Biochemist: A phenylalanine sits beside a proline on a loop of our target, a DUF3568 family protein from Verrucomicrobiota. The target sequence is: MKKLLAVIAVALGATLASGCYKNQEGRYKPGVPFSKDTIEGRYERPVDQVYEAAKATLVFNGALTGDNATAKVLTGNVNGRQLWVRVDEVEPRITRLQVQARRKGGRGDVDLAAEINTQIALRLR

The starting minibinder, 93 residues long, is: SRLEEIRRKLKELVREFEENPDDLEKIERDFEELRREFEEAAEELEREIDQNDDDENEEFAELLNELFKLQIKLESFYVIFREFRRALERLRQ

The predicted pose of the binder on its target:
């Protein structure tokens, strides 16, 4: 009984806290440039739902400058920063969200990326 | 430049896929190699930006823009390629 409850709690925690995921079947998984400045979230939501939440968030906070529905990439301008957002399915029913905000000279603005990620997450409650 | 060479290789890979998709495994291997070349170029640019204190460097701004545009093209190709393979797999069933 206690072991079963512990397994359930770990599984629930991983689902709710955007836990670790495995690389799919040994395929090379494309990364996002400048991964050290990227805020990542995971959601048990359809890719399209996360993508639309991200789009709405960029529009609410600034301007949407690009929308590539095939690659599921959004670009925008928020507070003088370039926003770059990518959405993909990394596991069955698990959607990954990646957010970057960059200054003109290319340096990351992790605080803005984290704020945008938080606003997207609130839209997905 | 390095980004220009990667872009050229991607155009050739797209053409090969559209005109003669007989060896999908080769196309996938060529794409994975090209993606690795892109990641190396991205890491190099990241190091150069991190070593520069000029937040107004217009050359880096332009290179970064070109890098992300190329990344979108790479991702778009891979999405289309995977959908094509999945469609062929369904037809074999």
């Amino acid at each position: 009984m206690k072991k079963l409850l512990a397994v359930i709690a770990v599984a629930l925690g991983a689902t709710l806290a955007s836990g670790c995921y495995k690389n799919q079947e040994g395929r090379y998984k494309p990364g996002v440039p400048f991964s050290k400045d990227t805020i990542e979230g995971r959601y048990e939501r359809p890719v399209d739902q996360v993508y639309e939440a991200a789009k709405a968030t960029l529009v609410f906070n600034g301007a949407l400058t690009g929308d590539n529905a095939t690659a599921k990439v959004l670009t925008g301008n928020v507070n003088g920063r370039q926003l770059w957002v990518r959405v993909d399915e990394v596991e069955p029913r698990i959607t990954r969200l990646q957010v970057q905000a960059r200054r003109k000279g290319g340096r990351g603005d992790v605080d803005l990326a984290a704020e945008i990620n938080t606003q997207i997450a609130l839209r997905l409650r | 430049s390095r980004l220009e060479e990667i872009r050229r290789k991607l155009k050739e890979l797209v053409r090969e896929f559209e005109e003669n998709p007989d060896d999908l495994e080769k196309i996938e291997r060529d794409f994975e190699e090209l993606r690795r070349e892109f990641e190396e170029a991205a890491e190099e640019l990241e190091r150069e930006i991190d070593q520069n204190d000029d937040d107004e460097n217009e050359e880096f701004a332009e290179l970064l823009n070109e890098l992300f545009k190329l990344q979108i093209k790479l991702e778009s190709f891979y999405v289309i390629f995977r959908e094509f393979r999945r469609a062929l797999e369904r037809l074999r069933q």

Structural biologist: That is the target's Phe34, next to Pro33, and the binder's second and third helices both rest against it. All structures here are predicted, and every change in binding is computed from them, not measured.

Biochemist: What does p.Glu46Ile do to the binder?

Structural biologist: Glu46, in helix 2, touches the target's Phe34 and forms a salt bridge with Lys36, but lies near the like-charged Asp37. The calculation has no preference. The pose shifts, and isoleucine contacts just Lys36. Losing attraction and repulsion together may even out. The starting design remains the current lead.

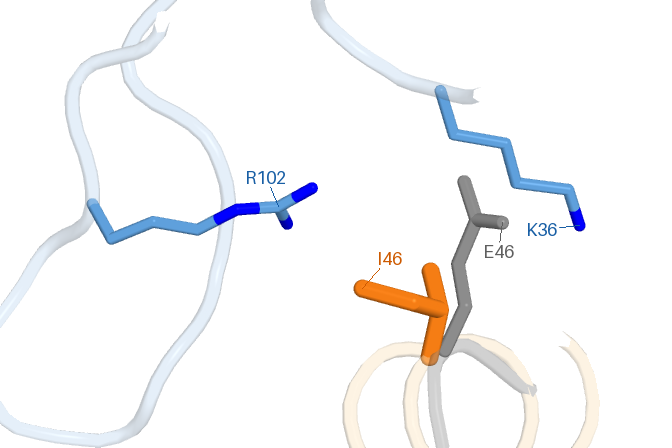
p.Glu46Ile near target Lys36 and Arg102, with the old side chain gray, the new orange and target residues blue. In every panel, a dashed line is a polar contact in that particular model; the text follows the consensus of the predictions, so the two can differ.

Biochemist: How about p.Ile49Leu, p.Asp55Asn, p.Ala61Met and p.Leu64Glu together?

Structural biologist: Ile49 and Leu64 both contact the target's Phe34 and Gly106, with Ile49 also reaching Arg107. Asp55 makes a backbone hydrogen bond to target Gly105, and Ala61 meets Lys104. The set is strongly disfavored by the calculation, and no reliable pose emerges. A charge against Phe34 could be costly, but the trial cannot separate the mutations.

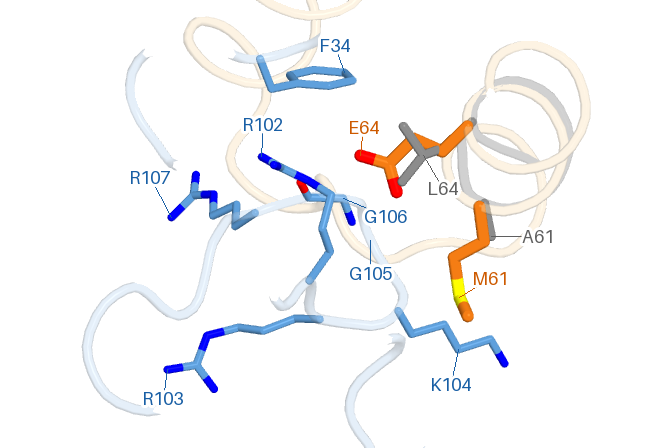
p.Leu64Glu and p.Ala61Met overlaid on the earlier pose, near target Phe34 and Arg102 through Arg107.

Biochemist: And p.Ile72Lys?

Structural biologist: Ile72, in helix 3, lies against the target's strand residues Asn68 and Val73. By the model, this variant is far less likely to bind, and it cannot be placed confidently. Presumably a charged lysine is a poor substitute for a branched hydrophobic group covering valine.

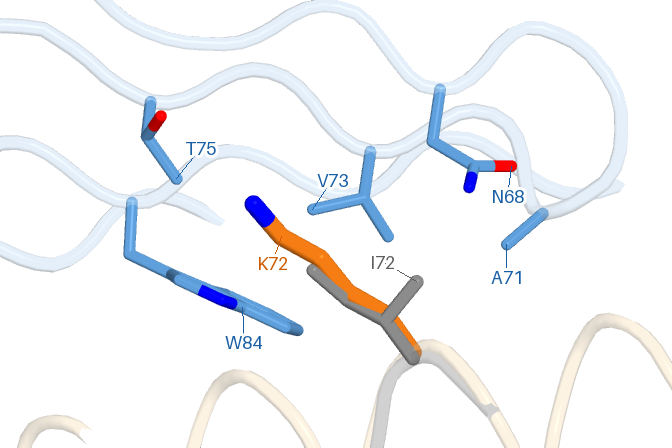
p.Ile72Lys overlaid on the earlier pose, near target Asn68, Val73 and Trp84.

Biochemist: What happens with p.Asn57Arg?

Structural biologist: Asn57, in a binder loop, only grazes the target's Lys104 and Gly105. The calculation disfavors the mutation heavily, leaving no trustworthy pose. Such light contact doesn't explain that, though arginine might be repelled by this positively charged target loop.

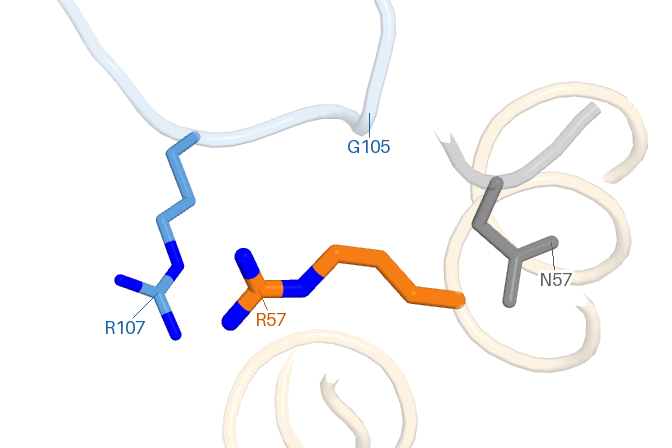
p.Asn57Arg overlaid on the earlier pose, near target Gly105 and Arg107.

Biochemist: Further along helix 3, what about p.Ile80Tyr?

Structural biologist: Ile80 just brushes the target's Thr70. By the model, binding is about as likely as before. Tyrosine reaches target Gly13 and settles on Thr70, but that extra contact seems to matter little.

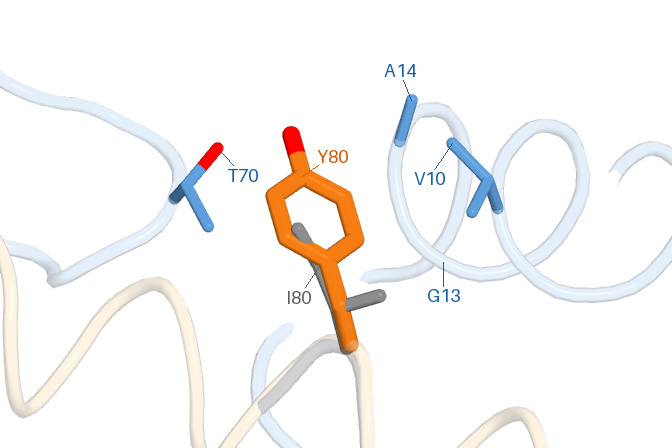
p.Ile80Tyr near target Gly13 and Thr70.

Biochemist: Take p.Glu28Arg, p.Arg35Val, p.Leu45Met and p.Leu67Met as a group.

Structural biologist: Glu28 forms a salt bridge with the target's Arg27, and Arg35 lies along its Tyr28 and Pro30. Leu45 and Leu67 touch target Phe34, with Leu67 also on Pro33. This combination is much less likely to bind, by the model, and its position is uncertain. Charge reversal or disturbed loop packing could each contribute, so we still have the starting design.

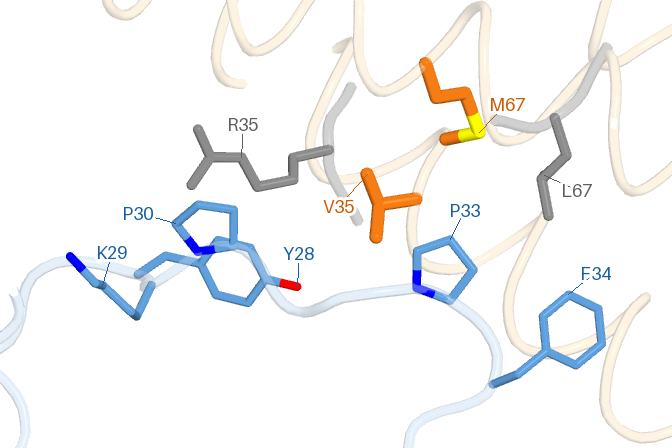
p.Arg35Val and p.Leu67Met overlaid on the earlier pose, near target Tyr28, Pro30, Pro33 and Phe34.

Biochemist: What does the model make of p.Asp54Asn?

Structural biologist: Asp54, in the binder's loop, scarcely meets the target's Gly105. The mutation is neither favored nor disfavored. Asparagine stays equally peripheral, although binder Asp50 gains a backbone hydrogen bond with target Arg107. The charge at 54 appears dispensable.

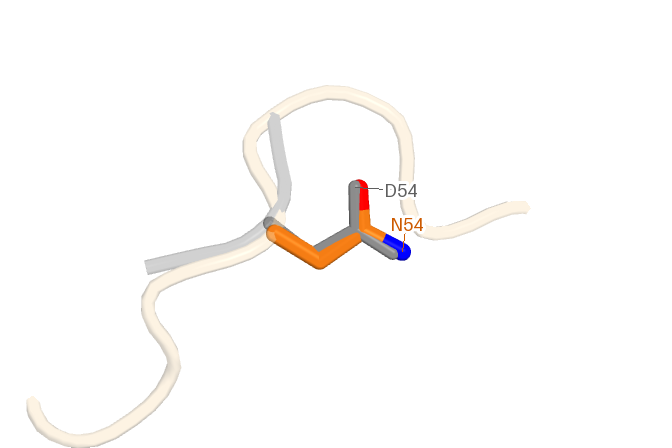
p.Asp54Asn, with no target residue close enough to draw.

Biochemist: And p.Ile80His?

Structural biologist: Again we replace the isoleucine that skims the target's Thr70. The calculation rates it level with the current lead. Histidine rests on Thr70, while the pose shifts and binder Arg35 loses its packing on target Tyr28. With tyrosine also neutral, this position looks tolerant.

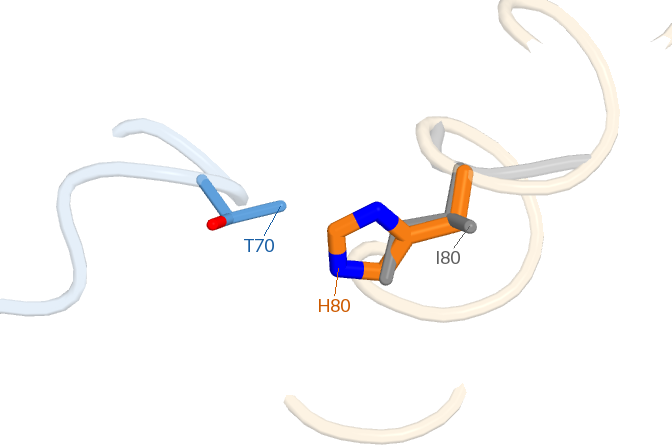
p.Ile80His beside target Thr70.

Biochemist: What about reversing a charge with p.Arg82Glu?

Structural biologist: Arg82, in helix 3, has no consistent target contact. The mutation is favored by the calculation and gives us a new current lead. Glutamate lies against the target's Tyr28 and hydrogen bonds to it. Binder Phe31 picks up target Pro30, while binder Glu75 leaves Pro30, pairs with Lys29 and approaches the like-charged Asp88. The hydrogen bond probably helps, as may negative charge near a basic loop.

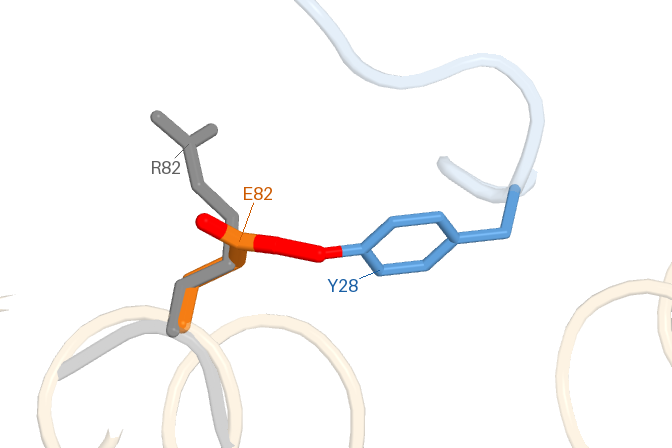
p.Arg82Glu beside target Tyr28.

Biochemist: On that background, how does p.Glu75Tyr fare?

Structural biologist: Glu75 makes salt bridges with the target's Lys29 and Arg86, touches Ala71 and sits near Asp88. The model finds binding no more or less likely. Tyrosine spreads across target Lys29, Pro30, Ala71 and Arg86, so packing may compensate for the lost ion pairs. Glutamate stays.

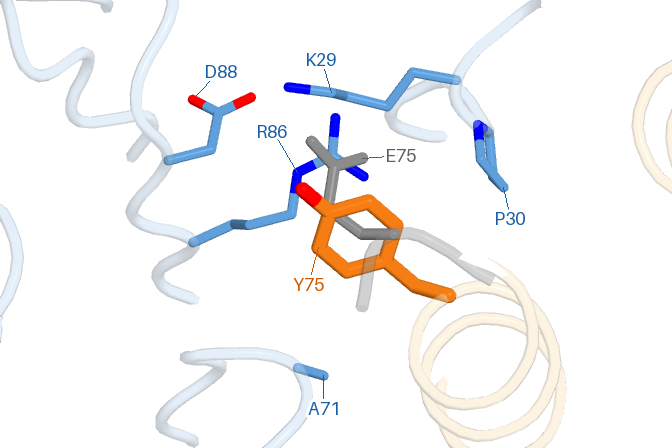
p.Glu75Tyr among target Lys29, Pro30, Ala71, Arg86 and Asp88.

Biochemist: And p.Phe84Tyr?

Structural biologist: Phe84, in helix 3, makes no lasting contact with the target. The calculation is indifferent. Tyrosine makes none either, so its hydroxyl apparently has nothing to offer the interface.

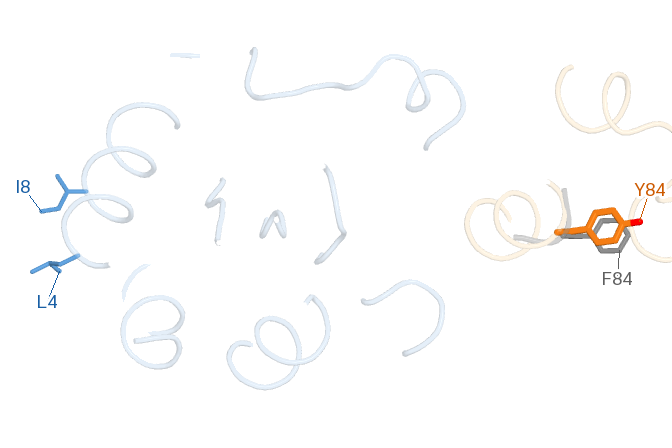
p.Phe84Tyr with target Leu4 and Ile8.

Biochemist: What comes of p.Gln71Trp?

Structural biologist: Gln71, in helix 3, rests on the target's Pro33. By the model, the variant is more likely to bind, and it becomes the current lead. Tryptophan hydrogen bonds to the backbone of target Gly31 and contacts Gly31, Val32, Pro33, Val73 and Arg86. Its broad ring and NH donor seem well suited to spanning loop and strands. The pose shifts, bringing binder Ala42 onto target Phe34, while binder Phe31, Ala61 and Leu67 each give up some packing.

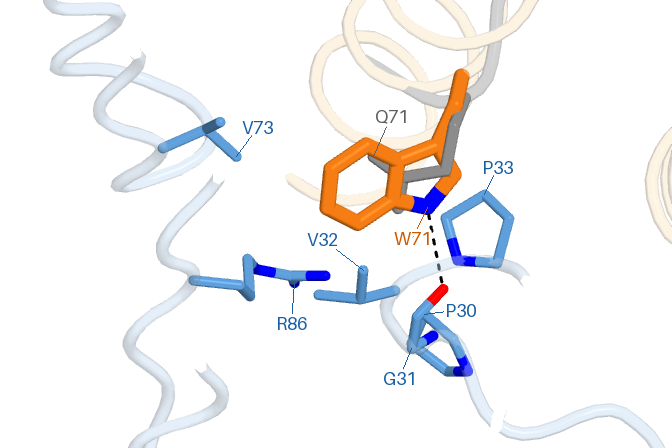
p.Gln71Trp among target Pro30 through Pro33, Val73 and Arg86.

Biochemist: Then what about p.Ala42Met?

Structural biologist: That alanine, in helix 2, now touches the target's Phe34. The calculation disfavors the mutation. Methionine reaches both Pro33 and Phe34, and binder Leu67 regains Pro33, so the contacts don't explain the decline. Perhaps the longer side chain crowds the site. We keep alanine.

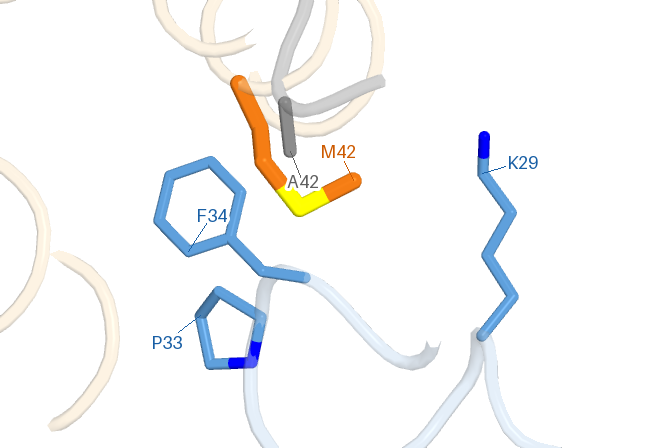
p.Ala42Met near target Lys29, Pro33 and Phe34.

Biochemist: Consider p.Glu28Lys, p.Glu58Thr, p.Phe68Tyr and p.Tyr78Arg together.

Structural biologist: In the current lead, Glu28 and Tyr78 have no stable target partners, and Glu58 grazes the target's Lys104. Phe68 nestles against target Val32, Pro33, Phe34 and Trp84. This set is less likely to bind, by the model. The pose shifts, and Tyr68 hydrogen bonds to target Gln100 and Arg102 but loses Val32. Lys28 and Thr58 make no steady contact, while Arg78 lands near the target's Arg86. Repulsion is a plausible cause, though no mutation is isolated.

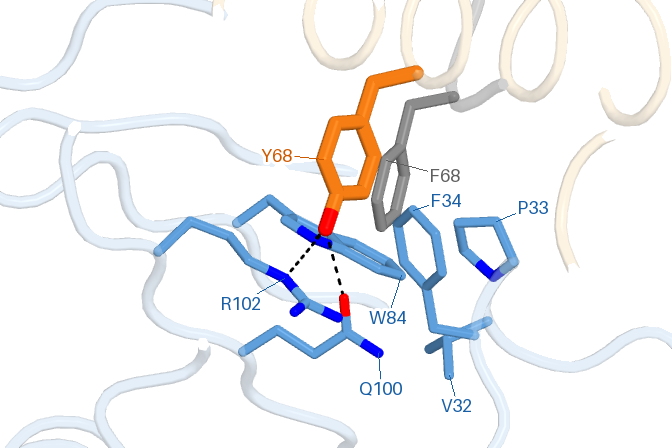
p.Phe68Tyr among target Val32, Pro33, Phe34, Trp84, Gln100 and Arg102.

Biochemist: What does p.Arg36Ala do?

Structural biologist: Arg36, in helix 2, doesn't engage the target consistently. The calculation favors neither version. The pose moves, but alanine also lacks a partner, suggesting this side chain matters little. The current lead stands.

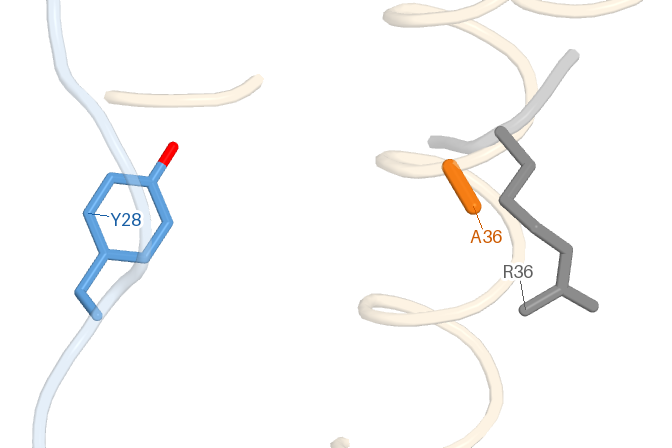
p.Arg36Ala with target Tyr28.

Biochemist: How about p.Glu18Gln, p.Phe60Leu, p.Leu64Val and p.Asn65Lys?

Structural biologist: Glu18 and Asn65 lack regular target contacts, and Phe60 skims the target's Gly105. Leu64 touches target Phe34, Arg102 and Gly106. The group is favored by the calculation and becomes the current lead. Val64 keeps Phe34 and Arg102 and trades Gly106 for Trp84, while Lys65 lies against target Gln82. Gln18 and Leu60 make only glancing contact. Binder Leu45, Leu67 and Tyr78 gain packing on target Phe34, Pro33 and Lys29 respectively, and Ala42 loses Phe34. A compact hydrophobic valine may fit better, but the credit belongs to the group.

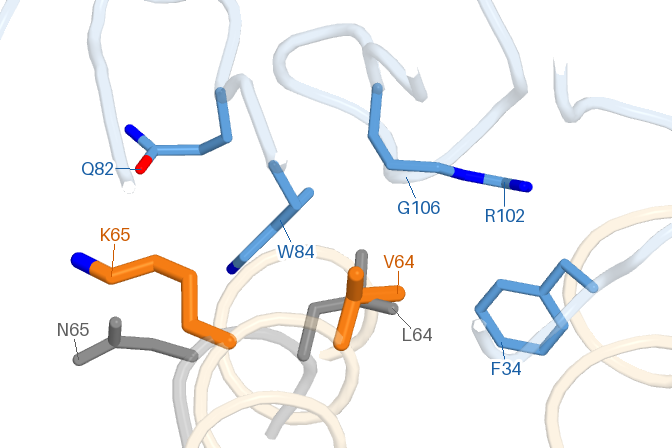
p.Leu64Val and p.Asn65Lys near target Phe34, Gln82, Trp84, Arg102 and Gly106.

Biochemist: Which design is best overall?

Structural biologist: That one, carrying p.Glu18Gln, p.Phe60Leu, p.Leu64Val, p.Asn65Lys, p.Gln71Trp and p.Arg82Glu. By the model, it is far more likely to bind than the start, with a confidently predicted interface. Its sequence is: SRLEEIRRKLKELVREFQENPDDLEKIERDFEELRREFEEAAEELEREIDQNDDDENEELAELVKELFKLWIKLESFYVIFEEFRRALERLRQ

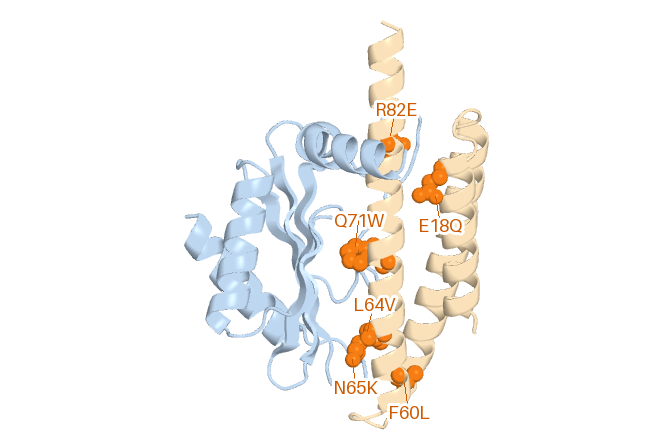
The final complex, target pale blue and binder pale orange, with side chains that differ from the start as orange spheres.

Biochemist: So what does this target want from a binder?

Structural biologist: The predictions favor hydrophobic side chains around the target's Pro33 and Phe34, supplied by binder Phe38, Leu45, Val64, Leu67 and Phe68. They favor tryptophan at binder position 71, joining that loop to the strands, and isoleucine over lysine at 72, against target Val73.

Around this core, binder Glu28, Asp50, Asp55 and Glu75 pair with target Arg27, Lys36, Arg107 and Arg86 respectively. Glutamate is also favored over arginine at binder position 82, although its contact with target Tyr28 doesn't persist in the final structure. Binder positions 36, 46, 54, 75, 80 and 84 tolerate the substitutions tried.

The predictions argue against methionine at 42 and positive charge at 57 or 72. Less certainly, since these come from grouped mutations, they discourage negative charge at 64 and positive charge at 28 or 78.